A binder at this site on cyclic pyranopterin monophosphate synthase has two kinds of chemistry to satisfy at once. A helix presents greasy side chains that are best hidden from water, while the strand beside it presents an acid and polar groups that are costly to bury without partners.

The target sequence was: MLSHIDENGMPGMVDVGGKNVTTRSATAVSSVILPAEVMEALSDGEIHTAKGPVIQTAIIAGTMGAKQTSSLIPLCHPIPINGIDFSVKFTEPDRLEIFCTVSARHVTGVEMEALTGASVAALTVYDMCKAVSKGIVIAETRLVEKHGGKSDYVAP

The starting nanobody was: QVQLVESGGGMVQPGGSLRLSCAASGFTVSDSSFSWVRRAPGKGPEWVSTIHSDGKSTSYADSVKGRFTISRDNAKNTLYLQMNSLKPEDTALYYCARFEPEGKGIRLVHWGQGTQVTVSS

The predicted pose of the binder on its target:
Amino acid sequence: MLSHIDENGMPGMVDVGGKNVTTRSATAVSSVILPAEVMEALSDGEIHTAKGPVIQTAIIAGTMGAKQTSSLIPLCHPIPINGIDFSVKFTEPDRLEIFCTVSARHVTGVEMEALTGASVAALTVYDMCKAVSKGIVIAETRLVEKHGGKSDYVAP
Amino acid sequence: QVQLVESGGGMVQPGGSLRLSCAASGFTVSDSSFSWVRRAPGKGPEWVSTIHSDGKSTSYADSVKGRFTISRDNAKNTLYLQMNSLKPEDTALYYCARFEPEGKGIRLVHWGQGTQVTVSS
Repeated sequence: MLSHIDENGMPGMVDVGGKNVTTRSATAVSSVILPAEVMEALSDGEIHTAKGPVIQTAIIAGTMGAKQTSSLIPLCHPIPINGIDFSVKFTEPDRLEIFCTVSARHVTGVEMEALTGASVAALTVYDMCKAVSKGIVIAETRLVEKHGGKSDYVAP
Repeated sequence: QVQLVESGGGMVQPGGSLRLSCAASGFTVSDSSFSWVRRAPGKGPEWVSTIHSDGKSTSYADSVKGRFTISRDNAKNTLYLQMNSLKPEDTALYYCARFEPEGKGIRLVHWGQGTQVTVSS
């Protein structure tokens, strides 16, 4: 079926313009610290507020944000995205980690799309929870890993 | 191939009704939680309603409670949003989104391309 597989298990492509079209992926994380008042609304992986379910809404907003990266970040070009996945995890005792993974077949990476998605999701958590507490902190947004380019990256 | 396809949108006068459909293929709707989400022109996404995998647990945004009803038909592999007493503020592109548990969190698995609802006099 596949005629050639690189060392990461991905198909190789004919070089065009000095860069290969490959399957590219990137995962970013945004960490949000939630005060106890917000944590009390947590049930079965979702935070319920008068504005609705926080985590679902954040994921949806982040997905739209990732698709709009070229409209928000002036030097990013539009990329036909193949997939956007979100994973949201609690890390004790008060940390919400929002992971955004983007994949595409392209000559450039998708780390900016992943970072944008995670960032917009974090901002949405803030917005939906701010009526409960002003003590919400978006602590960091960073690249976790990327694959399929000239070199891979995996954060320590 | 897994797909979610929304339909049933259109133009309607205030006070009217529409029923949106979200047809699933490549998987079974009874195994997942689903939400309807809408995006009005110039605004960010707004959660509308959720139906959980148990088929009994439903929830609604305050702005639509009493007017909208989410349901599913496992035999037709389809979700519905019955929208009654429509208002101009309900004008939006409506999406169906599938969510699954992941550890103590959730993940978005699939979503459709949306169906337009326009409420104008």

All structures and binding effects here came from computation, not measurement. Residues are numbered sequentially along each chain, not by an antibody scheme.

At the start, the binder's framework residues Val37, Arg39, Pro45, Tyr95 and Trp111 covered the target helix around Ile60 and Met64. Its CDR3 loop reached from that helix to the strand carrying target Asp85, Phe86 and Ser87. Every mutation lay in CDR3 unless stated otherwise.

Round 1 combined Glu102Gly, Arg107Ile and Leu108Arg. Binder Glu102 had hydrogen-bonded to target Ser87, Arg107 had formed a salt bridge with target Asp85, and Leu108 had rested on target Ile59 and Thr63. In the presence of these mutations, predicted binding appeared unaffected. Ile107 picked up target Ile59 and Trp111 gained target Ile60, perhaps offsetting lost packing by Ile106 and the scant contact made by Gly102 and Arg108.

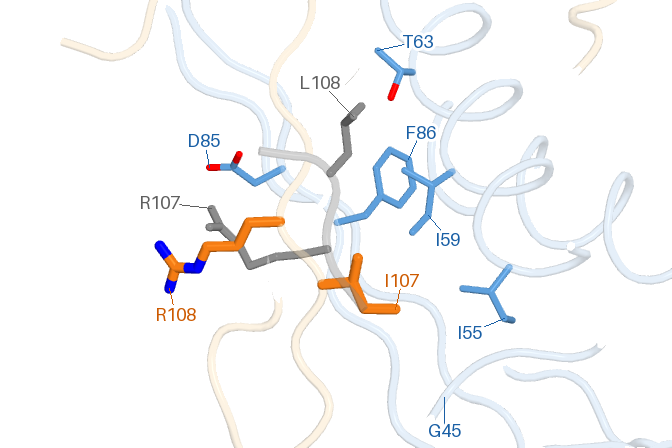
Arg107Ile and Leu108Arg near target Ile59, Thr63 and Asp85, with old side chains gray, new ones orange and target residues blue. These views use one predicted model apiece and draw its polar contacts as dashes; a bond that most other predictions lack is treated as absent in the text.

Round 2 tried Ile106Thr, where the isoleucine had lain against target Ile55, Gln56 and Ile59. With this mutation, the binder was predicted to hold just as tightly. Threonine kept the contact with target Ile55 and a backbone hydrogen bond to target Val88, and its new bond to the backbone of target Gly45 may have repaid the lost packing.

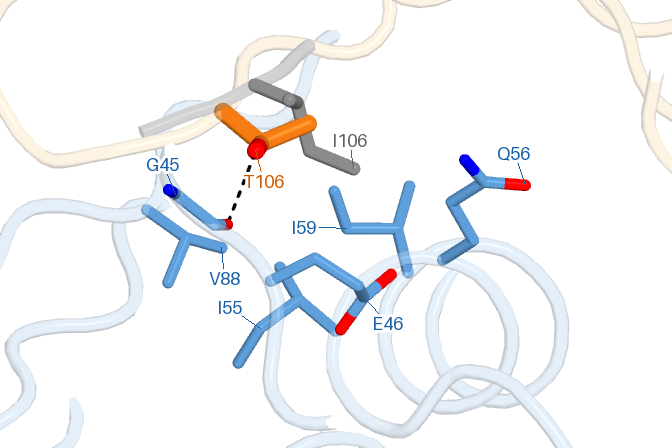
Ile106Thr near target Gly45, Ile55 and Val88.

Round 3 brought Phe99Asn, Arg107Leu and Leu108Ser. Phe99 had covered target Gln56, Ile59 and Ile60, while the other two supplied the salt bridge and further helix packing. Introduced into the current lead, the trio produced a large computed loss in binding. No reliable bound structure emerged, although two small polar residues would plausibly cover the helix poorly.

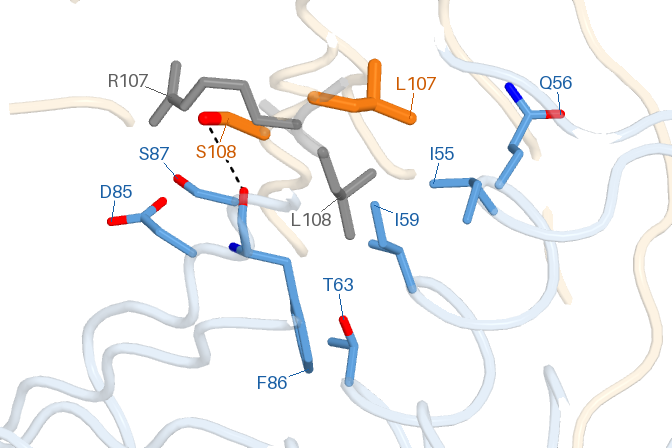
Arg107Leu and Leu108Ser near target Ile59, Thr63 and Asp85.

Round 4 joined Ser35Tyr, in CDR1, with Glu102Asn and Arg107Met, replacing the polar partners of target Gln56, Ser87 and Asp85, respectively. The set was expected to weaken the complex. The binder could not be placed with confidence, so no single mutation could be blamed.

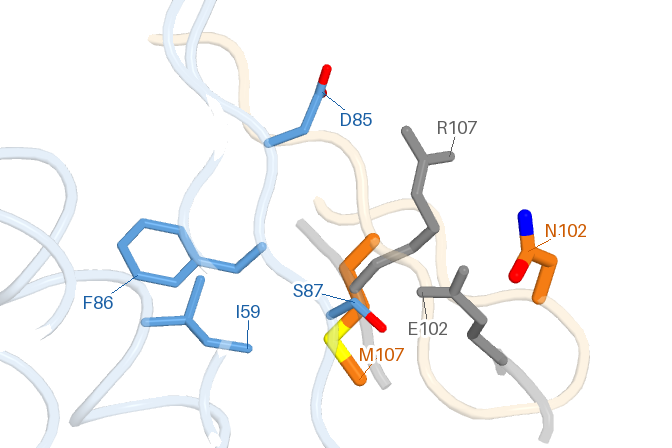
Arg107Met and Glu102Asn near target Asp85 and Ser87.

Round 5 made Phe99Thr alone, removing the ring from target Gln56, Ile59 and Ile60. The prediction: a much worse binder. Its placement was uncertain, but threonine was probably too small and polar for that patch.

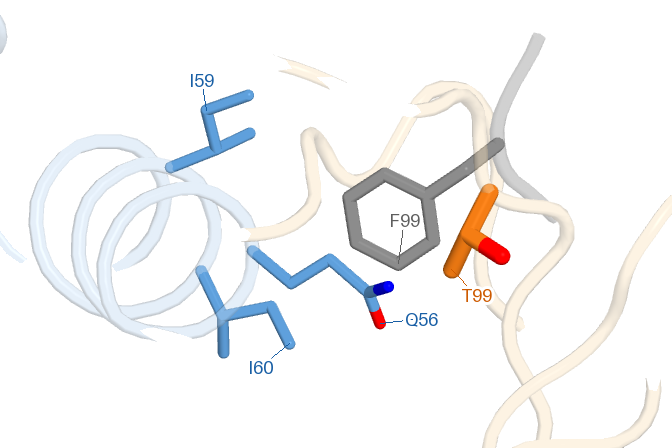
Phe99Thr, laid onto the earlier design's pose, near target Gln56, Ile59 and Ile60.

Round 6 combined Phe99Trp, Glu102Arg and Lys104Gly, changing that same ring, the partner of target Ser87, and a lysine that grazed target Gly45, Val88 and Phe90. All told, the variant was modelled to bind no differently. Trp99 covered the same helix residues, suggesting that a larger ring fitted. Arg102 paired with target Asp85, while Ile106 lost target Ile59.

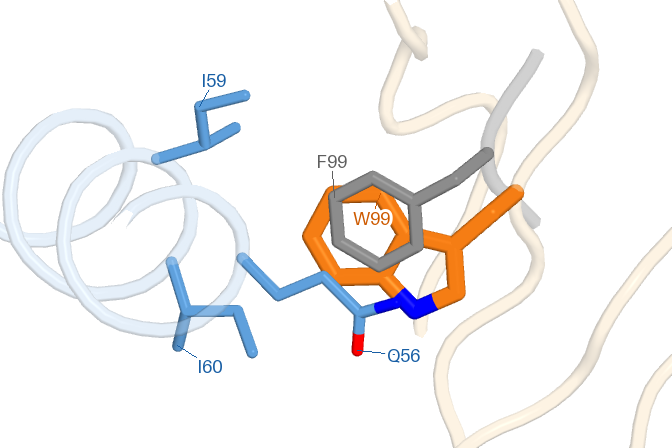
Phe99Trp near target Gln56, Ile59 and Ile60.

Round 7 replaced the hydrogen-bond partner of target Ser87 through Glu102Met. In its presence, computed binding appeared unchanged. Met102 and Arg107 both leaned on that serine, so the hydrogen bond seemed dispensable.

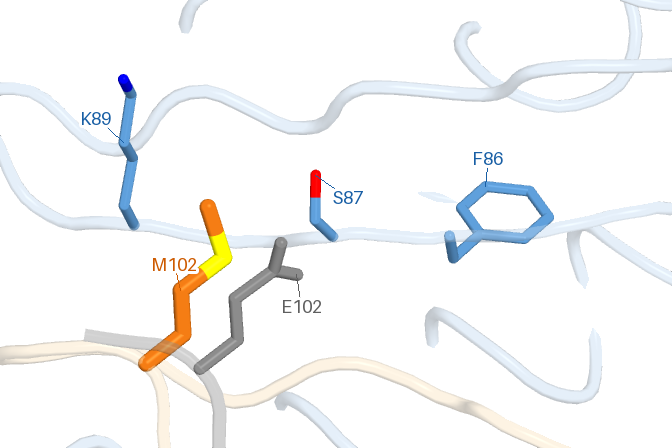
Glu102Met near target Phe86, Ser87 and Lys89.

Round 8 altered the same contact with Glu102Arg. With arginine there, the binder was expected to hold just as tightly. The side chain lay against target Ser87 without a salt bridge, perhaps because Arg107 already engaged the nearby acid. The starting design remained the current lead.

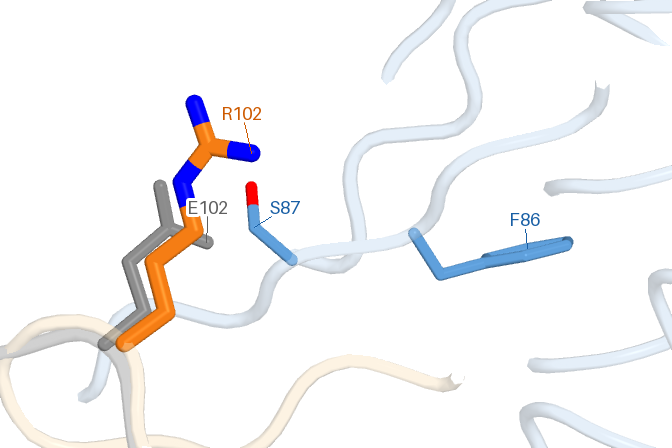
Glu102Arg near target Phe86 and Ser87.

Round 9 combined Phe99Trp, Arg107Ile and Leu108Arg, changing two helix contacts and the partner of target Asp85. Together they produced a predicted gain in binding, and the variant became the current lead. Positions 107 and 108 traded jobs: Ile107 met target Ile59 and made a backbone hydrogen bond with target Phe86, while Arg108 took over the salt bridge. Trp99 kept the ring's contacts, Ile106 shifted onto target Asp85, and Ser35 lost its bond to target Gln56. Backbone pairing with the strand may have helped, but the same mutations at 107 and 108 had brought no gain in round 1, so the credit belonged to the combination.

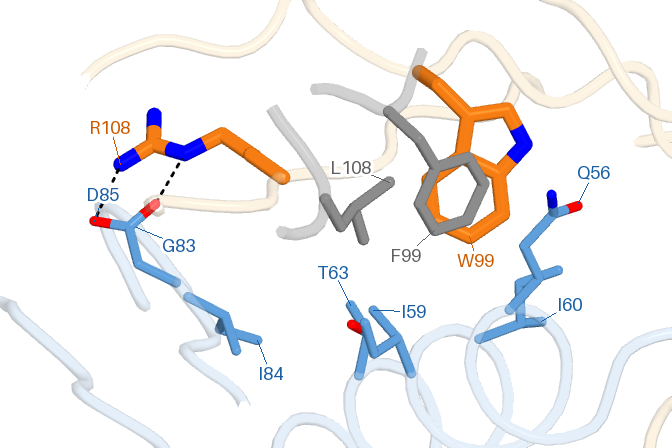
Phe99Trp and Leu108Arg near target Ile59, Ile60 and Asp85.

Round 10 applied Arg108Ile to the new partner of target Asp85. This was expected to weaken the complex severely. No dependable pose was found, but isoleucine cannot form a salt bridge, which was the likely cost.

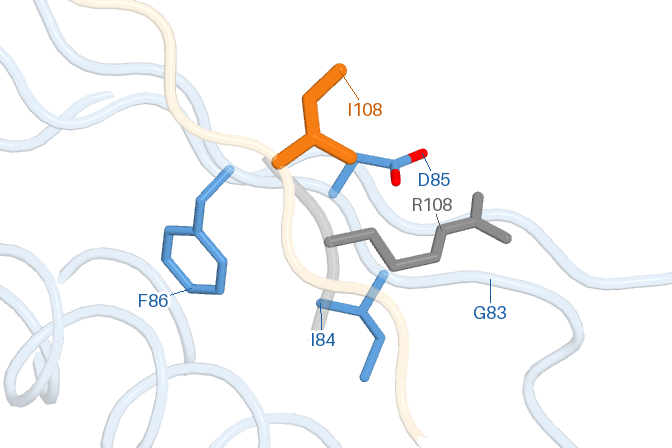
Arg108Ile near target Gly83 and Asp85.

Round 11 returned to Ile106Thr, with the isoleucine now resting on target Asp85. The computed result: a far worse binder. Thr106 only brushed target Ser87, Val88 and Lys89, suggesting that the loop had given up a support without finding another.

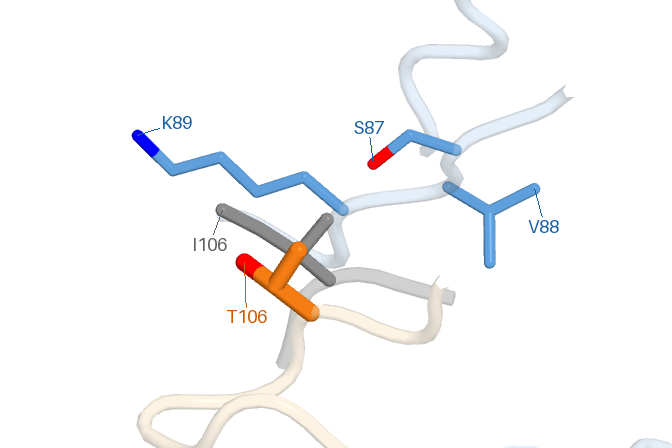
Ile106Thr near target Ser87, Val88 and Lys89, with the old binder laid onto the new pose.

Round 12 tried Glu102Arg, at a glutamate that now had no steady target contact. Overall, the variant was predicted to bind more strongly, and it became the current lead. Arg102 joined Arg108 on target Asp85, and Arg108 also settled against target Gly83. Exchanging a negative charge for a positive one near that acid probably helped, though the neutral round 8 suggested that the benefit needed the rearranged loop.

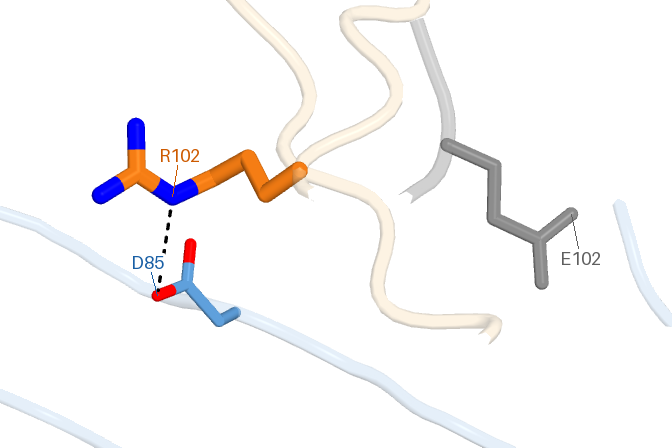
Glu102Arg near target Asp85, with the old binder laid onto the new pose.

Round 13 combined Gly105Thr, Ile107Trp and Arg108Val. Gly105 had skimmed the strand, Ile107 had touched target Ile59 and Phe86, and Arg108 had held target Gly83 and Asp85. In their presence, modelled binding appeared greatly diminished. Both salt bridges and the backbone bond at 107 vanished, and Trp107 made only glancing contacts. New packing by Ile106 and Val109 apparently could not compensate.

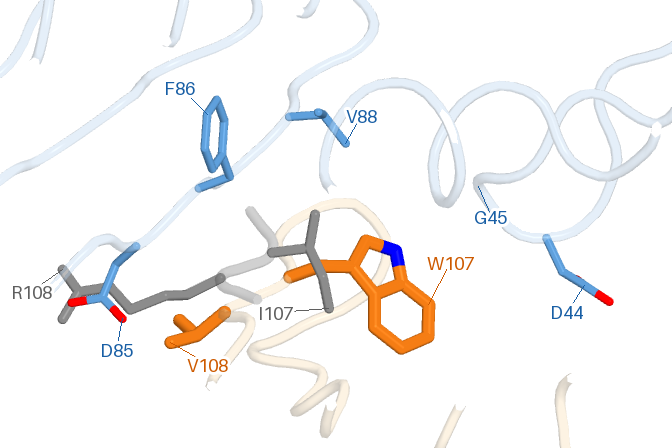
Ile107Trp and Arg108Val near target Asp85 and Phe86, with the old binder laid onto the new pose.

Round 14 changed only the partner of target Gly83 and Asp85, through Arg108Asn. With it, the binder was predicted to hold far less tightly. The neutral asparagine still touched the acid, but Arg102 lost its salt bridge and Ile107 its packing, as though Arg108 had been positioning its neighbors.

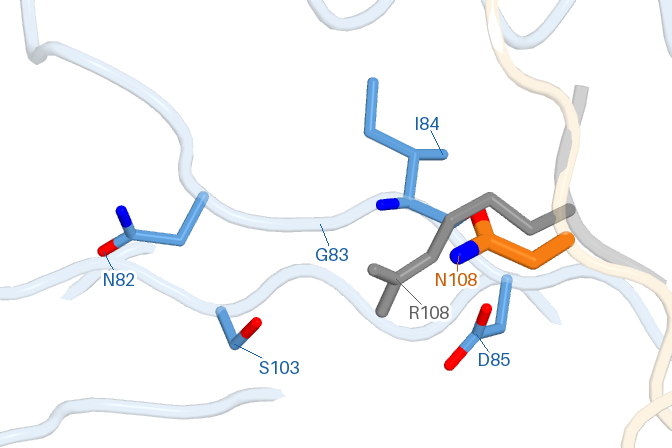
Arg108Asn near target Gly83 and Asp85.

Round 15 made Arg108Lys, keeping a positive charge beside target Asp85. Introduced into the current lead, it produced a large predicted loss in binding. Lysine touched the acid without a salt bridge, and Ile107 lost its packing against target Phe86. Arginine's reach and flat, hydrogen-bonding guanidinium group seemed to matter beyond charge alone.

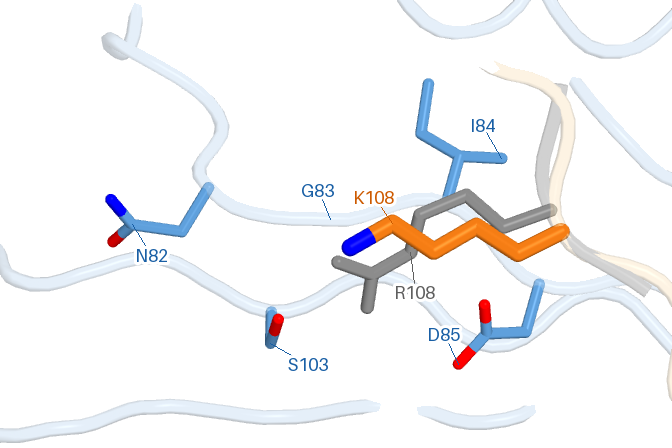
Arg108Lys near target Gly83 and Asp85.

Round 16 combined Ile107Leu, Arg108Phe and Val109Ile. The first two positions had gripped the strand, while Val109 lightly touched target Ile59, Thr63 and Ile84. The set was expected to weaken the complex greatly. There was no trustworthy pose to inspect. Losing Arg108 could have sufficed, leaving the other two mutations unjudged.

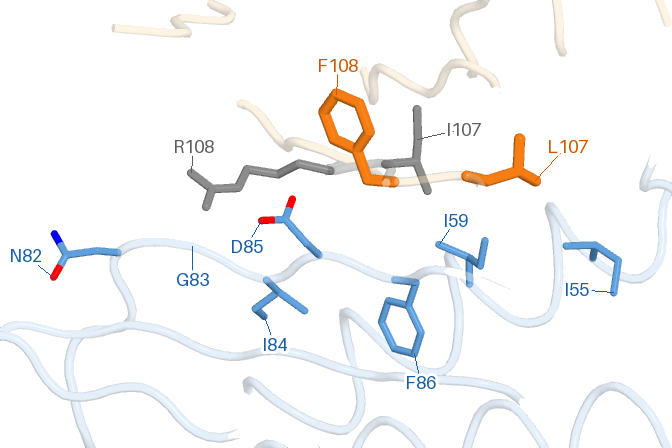
Ile107Leu and Arg108Phe near target Ile59, Asp85 and Phe86.

Round 17 tried Ile106Thr, again replacing an isoleucine that lay on target Asp85. The prediction: a better binder, which became the current lead. Thr106 settled on target Ser87 and Val109 on target Thr63, although Ile107 lost its packing against target Ile59 and Phe86. This mutation had been neutral in round 2 and very costly in round 11, whose variant differed from this one only in lacking Arg102. Perhaps the second salt bridge steadied the loop enough for a small polar residue to find the serine.

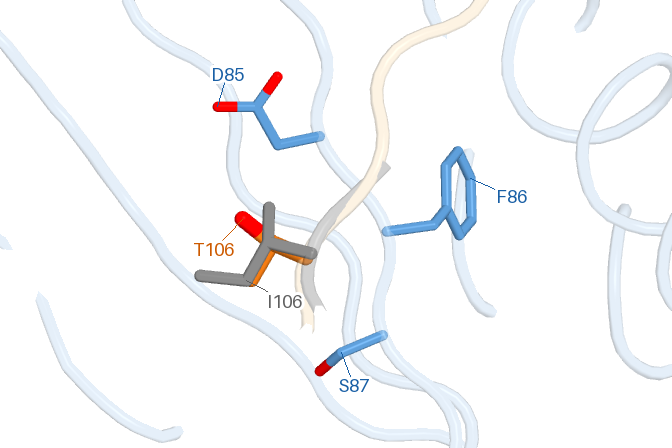
Ile106Thr near target Asp85, Phe86 and Ser87.

The best design overall carried Phe99Trp, Glu102Arg, Ile106Thr, Arg107Ile and Leu108Arg. It was predicted to bind far better than the start, through a confidently modelled interface.

Its sequence was: QVQLVESGGGMVQPGGSLRLSCAASGFTVSDSSFSWVRRAPGKGPEWVSTIHSDGKSTSYADSVKGRFTISRDNAKNTLYLQMNSLKPEDTALYYCARWEPRGKGTIRVHWGQGTQVTVSS

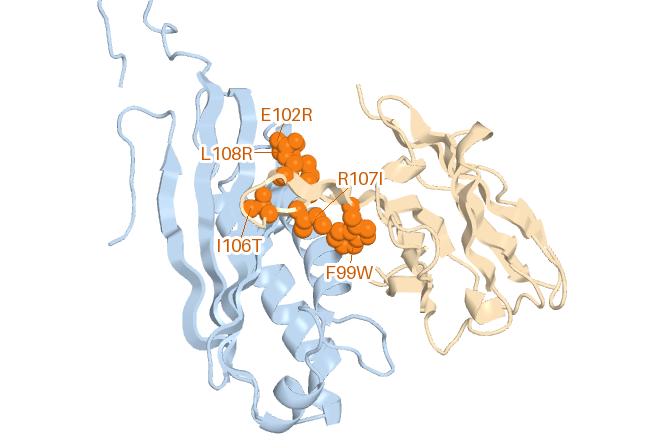
The whole final complex, with the target pale blue, the binder pale orange and side chains that differ from the start as orange spheres.

On the target helix, the predictions favored hydrophobic cover: an aromatic ring at binder position 99 over target Gln56, Ile59 and Ile60, with Val37, Pro45, Val109 and Trp111 spanning target Ile60 to Met64. Binder Trp47 rested on target Gly52 and Pro53, and Thr50 hydrogen-bonded to target Gln56, though neither was varied. On the strand, they favored arginines at 102 and 108 converging on target Asp85, with Ile107 paired to the backbone of target Phe86. Threonine at 106 was favored only once both arginines were present. They argued against a small polar residue at 99, against replacing the established Arg108, even with lysine, and against assuming that a mutation would behave the same way after its neighbors had changed.